The target is a CdiI immunity protein domain-containing protein from Actinomycetes.

Target sequence: MIRDQVREFVRLGCPLPSEQDNSEEGDEAFDEMERALHAIEKPVTDEEARLLVTCFGDDDCFGLAWTLLHLVESAPSPVVTSRPADDANTWISRLWMRYQNSLAG

Starting nanobody, numbered sequentially along the chain: QVQLVESGGGLVQAGGSLRLSCAASGSIDDALGEGWYRQAPGKQRELVAAIYGEGTLFYADSVKGRFTLSRDNAKNTVYLQMNSLKPEDTAVYYCNVFPGSGYWGQGTQVTVSS

All complexes here are computed models, and the outcomes are predictions drawn from them, not measurements.

Problem: What does F58Y, in the binder's CDR2, do to the starting design?

Solution: The variant comes out ahead in the prediction and becomes the best design so far. The ring keeps its contacts with target R7 and L51 and now also reaches V10. As the pose shifts, binder Y37 and R45 meet target P15, and Y37 hydrogen-bonds to the target's T54 backbone. The gain may therefore reflect a better seating of the whole binder.

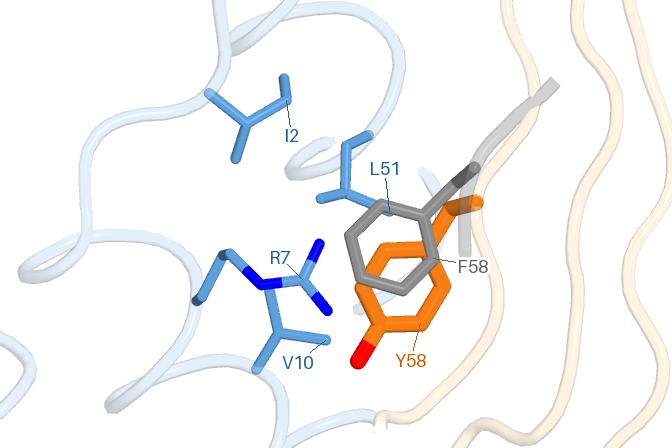
F58Y near target I2, R7, V10 and L51, with the old side chain gray, the new one orange and target residues blue. Each close-up shows one of several predicted models, with close polar atoms joined by dashes; the text goes by what most predictions agree on, which may be fewer bonds.

Problem: How does Y52T, in CDR2, compare with the best design so far?

Solution: It scores about level and is not kept. Tyrosine lies against target R50 and V79 and hydrogen-bonds to the V79 backbone, whereas the smaller threonine only grazes R50, L51 and T54. The shifted pose loses some framework contacts but adds others, including a salt bridge from binder E46 to target R11, which may compensate.

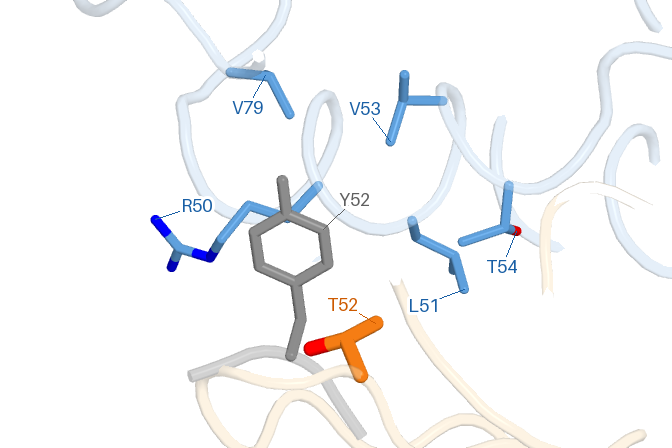
Y52T with target R50, L51, V53, T54 and V79.

Problem: What happens when CDR2 receives T56Y/Y58D/Y59W?

Solution: The combination is predicted to be neutral and is set aside. The binder docks differently. Its position 56 trades a hydrogen bond to target R50 for contacts with R7 and L51, partly taking over the role of the ring at 58. The new aspartate pairs with target R11, while W59 lacks the backbone hydrogen bond that Y59 makes to R7.

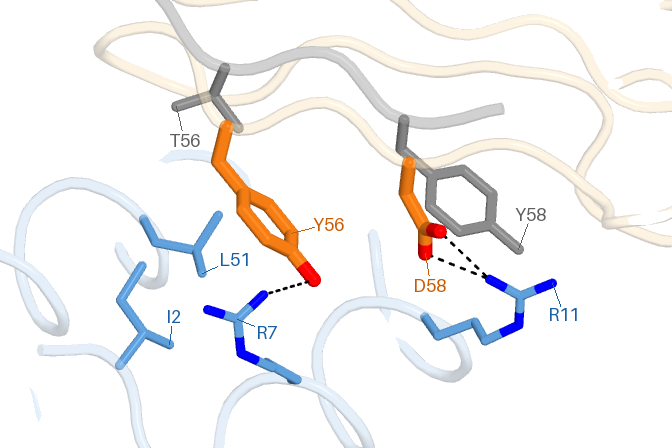
T56Y and Y58D near target I2, R7, R11 and L51, with the old binder laid onto the new pose.

Problem: How does T56V/Y58F/G100D, spanning CDR2 and CDR3, fare?

Solution: It falls behind in the prediction. Valine has no hydroxyl to keep threonine's hydrogen bond to target R50, phenylalanine loses target V10, and aspartate gives up glycine's faint contact with the target's D87 to N89 loop. The pose also moves, and no single edit can be blamed.

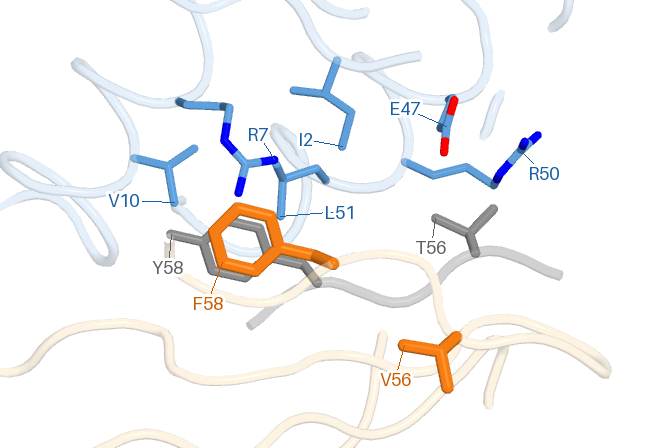
Y58F and T56V with target I2, R7, V10, E47, R50 and L51.

Problem: What is the effect of Y52E in CDR2?

Solution: The edit is predicted to be deleterious. Glutamate could in principle pair with target R50, but in the shifted pose it only brushes that residue, and tyrosine's contacts with V79 are gone. A nearby opposite charge does not guarantee a salt bridge.

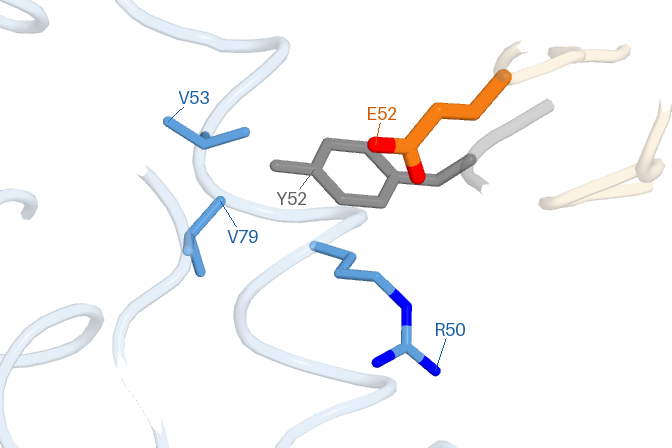
Y52E beside target R50, V53 and V79.

Problem: What follows from Y58S in CDR2?

Solution: This variant scores far below the best design so far. Its placement on the target is too uncertain for contacts to be read. Serine keeps a hydroxyl but removes the ring that covers target R7, V10 and L51, which suggests that this pose depends on bulk there.

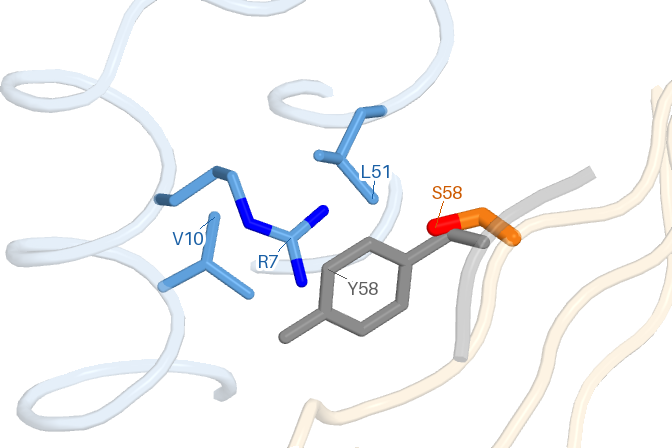
Y58S laid onto the earlier design's pose, with target R7, V10 and L51.

Problem: How does the binder respond to Y52F?

Solution: It comes out behind in the prediction. Without a hydroxyl, the ring cannot hydrogen-bond to the target's V79 backbone, and it ends up only skimming target T54. The shifted pose loses framework contacts with target C14, P15 and T54, and brings binder D30 near the similarly charged target D87.

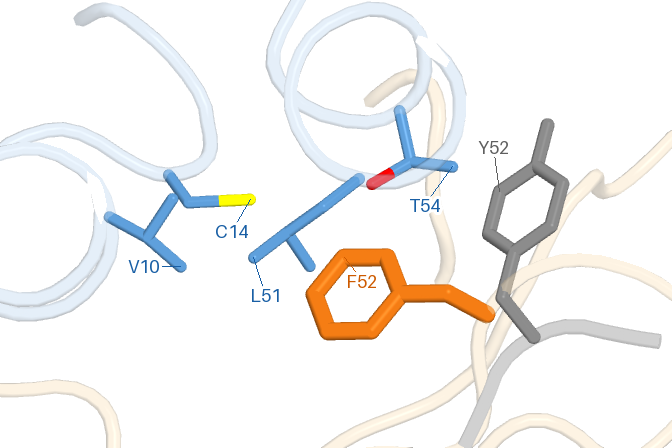
Y52F near target V10, C14, L51 and T54, with the old binder laid onto the new pose.

Problem: What does Y52L do at the same position?

Solution: It is predicted to be beneficial and is carried forward alongside Y58. Leucine gives up target V79 but nestles against R50 and L51, and binder E54 gains contact with R50. The variant wins despite losing some contacts from binder Y37 and R45. A compact hydrophobic side chain plausibly fits between target L51 and the nonpolar stem of R50 better than a ring does.

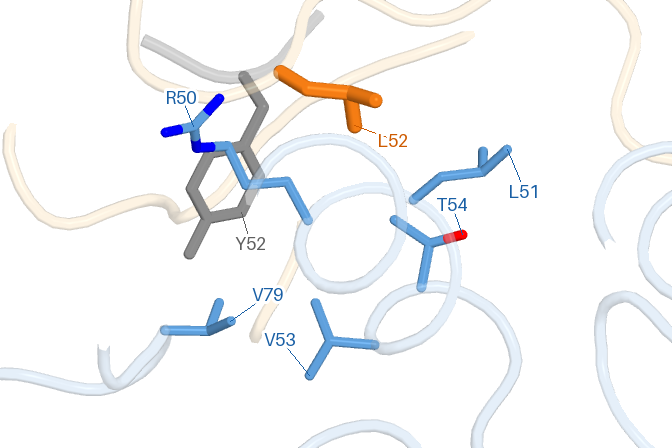
Y52L among target R50, L51, V53, T54 and V79.

Problem: Does G102S, in CDR3, change the prediction?

Solution: The variant scores about even, so G102 stays. Glycine lies at the fringe of the interface, just brushing target D58, and serine finds no lasting partner. Binder Y37 and W104 gain contacts with target C14 and P15, with no evident benefit.

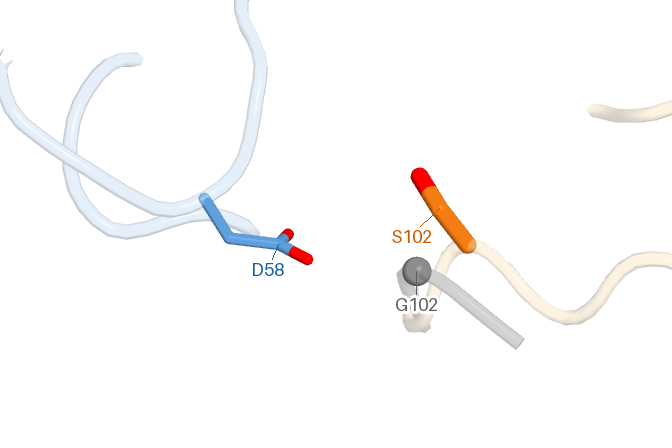
G102S near target D58.

Problem: What is the result of T56S in CDR2?

Solution: The edit is predicted to be neutral and is not adopted. Threonine rests against target E47 and hydrogen-bonds to R50, while serine sustains neither interaction. Those contacts thus appear dispensable.

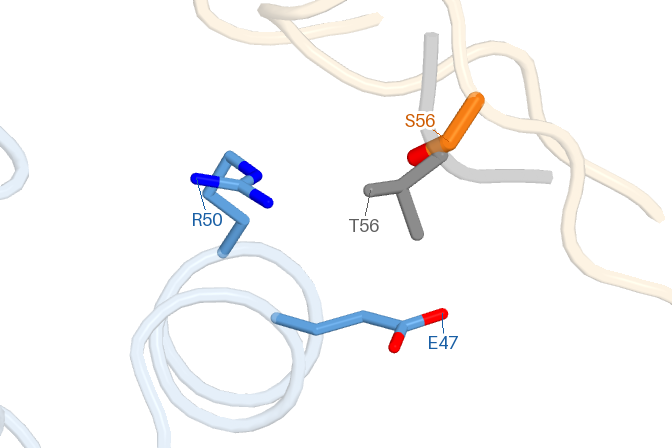
T56S with target E47 and R50.

Problem: What happens when T56S joins two CDR3 edits, in T56S/F98N/P99L?

Solution: The variant roughly ties with the best design so far, which is retained. Binder S56 and N98 stay clear of the target, while position 99 leaves target I92 and takes over F98's contact with T54. Binder Y37 and R45 regain contacts, but L52 loses target R50, so gains and losses may cancel.

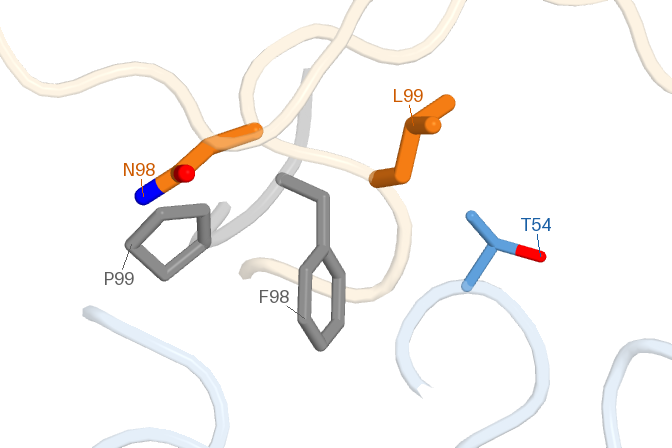
P99L and F98N near target T54, with the old binder laid onto the new pose.

Problem: How does G53S, in CDR2, affect the design?

Solution: It scores below the best design so far. Serine loses glycine's light touch on target R50. Although binder E54 gains a salt bridge to R50, L52 loses target L51, and T56 loses E47 and R50. Glycine may permit a loop shape that keeps leucine seated.

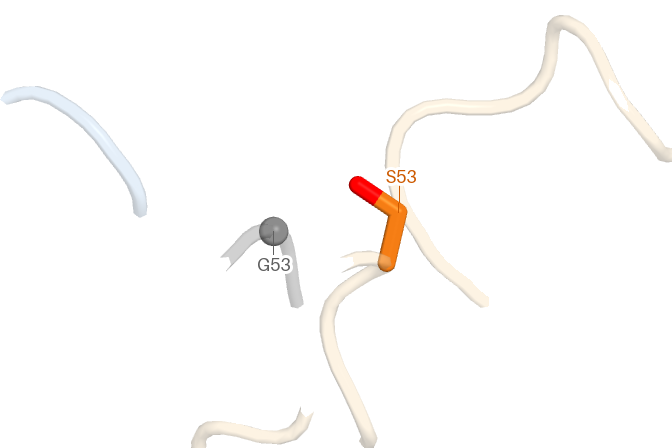
G53S, with the old binder laid onto the new pose and no target residue close enough to draw.

Problem: What comes of F98D in CDR3?

Solution: The variant comes out ahead in the prediction and is carried forward with L52 and Y58. Phenylalanine's contact with target T54 gives way to a marginal one between aspartate and N89, and binder P99 moves from target I92 to P15. These contacts do not clearly explain the gain.

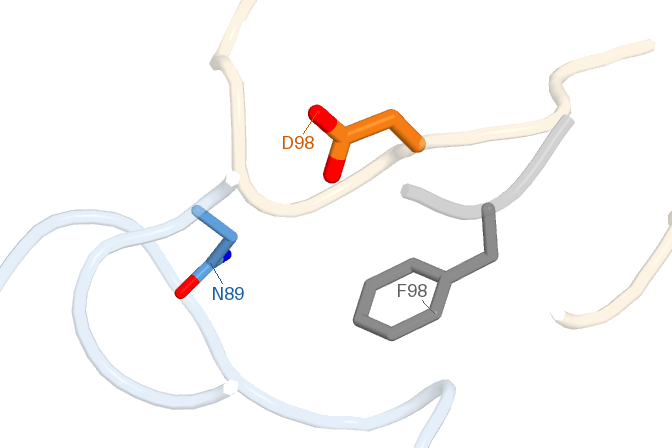
F98D near target N89, with the old binder laid onto the new pose.

Problem: What does L52F do in this background?

Solution: It is predicted to be strongly deleterious. The ring keeps target R50 but loses L51, and the shifted pose separates binder E54 from target R50 and binder T56 from target E47. Phenylalanine has now lost to both tyrosine and leucine, perhaps because it has neither the hydrogen bond of one nor the fit of the other.

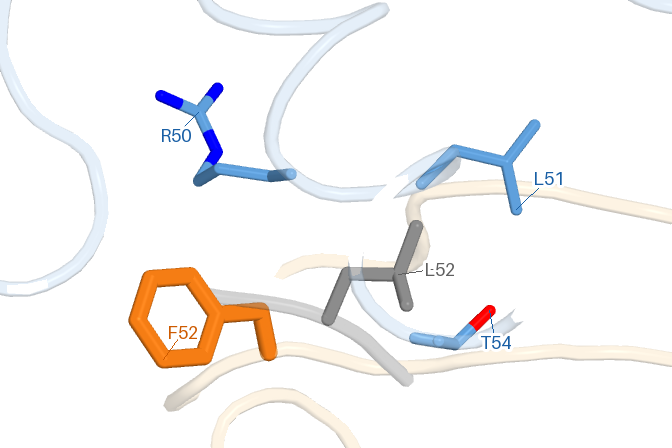
L52F with target R50, L51 and T54.

Problem: How does G100I, in CDR3, compare?

Solution: It lands behind in the prediction. Glycine makes a backbone-to-backbone hydrogen bond with target D58, whereas isoleucine merely skirts A88 and N89, and binder P99 loses target P15. New contacts from binder L32 and L47 do not make up the difference. A bulky, branched residue may keep this loop from approaching closely.

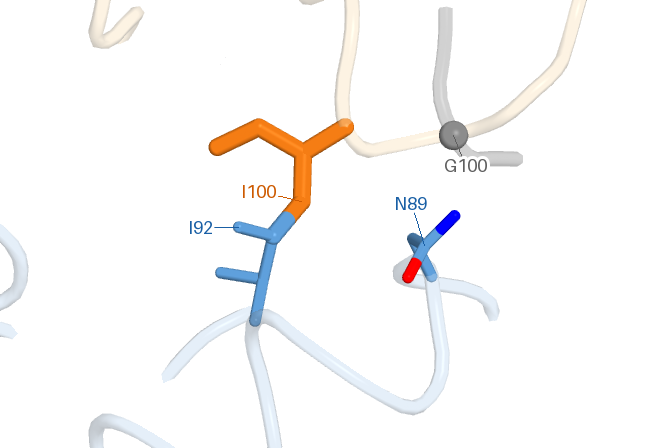
G100I near target N89 and I92, with the old binder laid onto the new pose.

Problem: What is the effect of G33A/E54D/T56N, across CDR1 and CDR2?

Solution: The variant scores above the best design so far and replaces it. Binder D54 keeps glutamate's contact with target R50 and adds a salt bridge. Binder A33 lightly touches target T54, N56 lets go of target E47 and R50, and framework L47 gains a backbone hydrogen bond to target C14. The salt bridge is a plausible contributor, but no edit is tested alone.

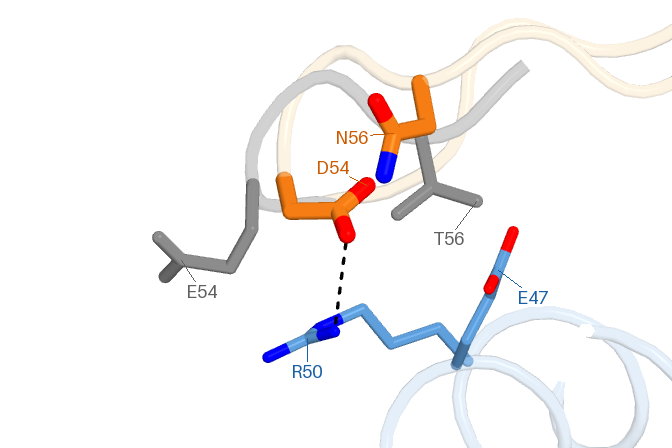
E54D and T56N with target E47 and R50.

The best design overall carries G33A/Y52L/E54D/T56N/Y58F's reverse, F58Y, together with F98D. It comes out far ahead of the start in the prediction, and its interface is modeled with confidence.

Final sequence: QVQLVESGGGLVQAGGSLRLSCAASGSIDDALAEGWYRQAPGKQRELVAAILGDGNLYYADSVKGRFTLSRDNAKNTVYLQMNSLKPEDTAVYYCNVDPGSGYWGQGTQVTVSS

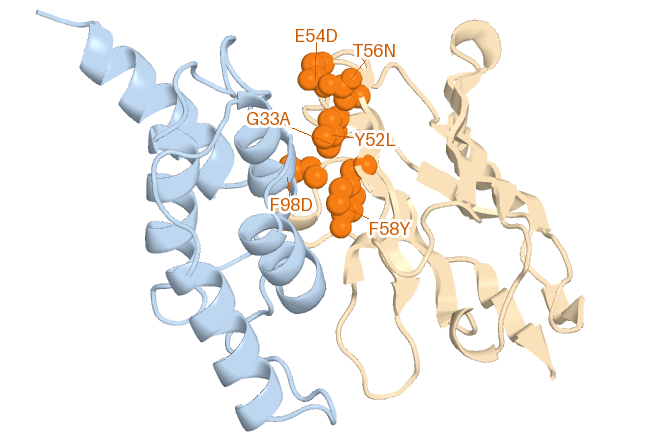
The whole final complex, with the target pale blue, the binder pale orange and side chains that differ from the start as orange spheres.

Against this target, the predictions favor a CDR2 that covers the helical surface around V10, R50 and L51. Binder position 58 does best with tyrosine against target V10 and L51, and position 52 with leucine against R50 and L51. Aspartate at binder 54 pairs with target R50, though its separate benefit is untested. Binder Y59 and D61 engage target R7 through a backbone hydrogen bond and a salt bridge.

Around this center, binder L32 lies against target V53 and I92, and framework Y37 and L47 meet target P15 and C14. In CDR3 the predictions favor aspartate at 98, which hydrogen-bonds to target N89 in the final model, and glycine at 100, whose backbone bonds to that of target F56.

Binder positions 56 and 102 tolerate serine. The predictions disfavor serine at 58, phenylalanine or glutamate at 52, and giving up glycine for serine at 53 or isoleucine at 100.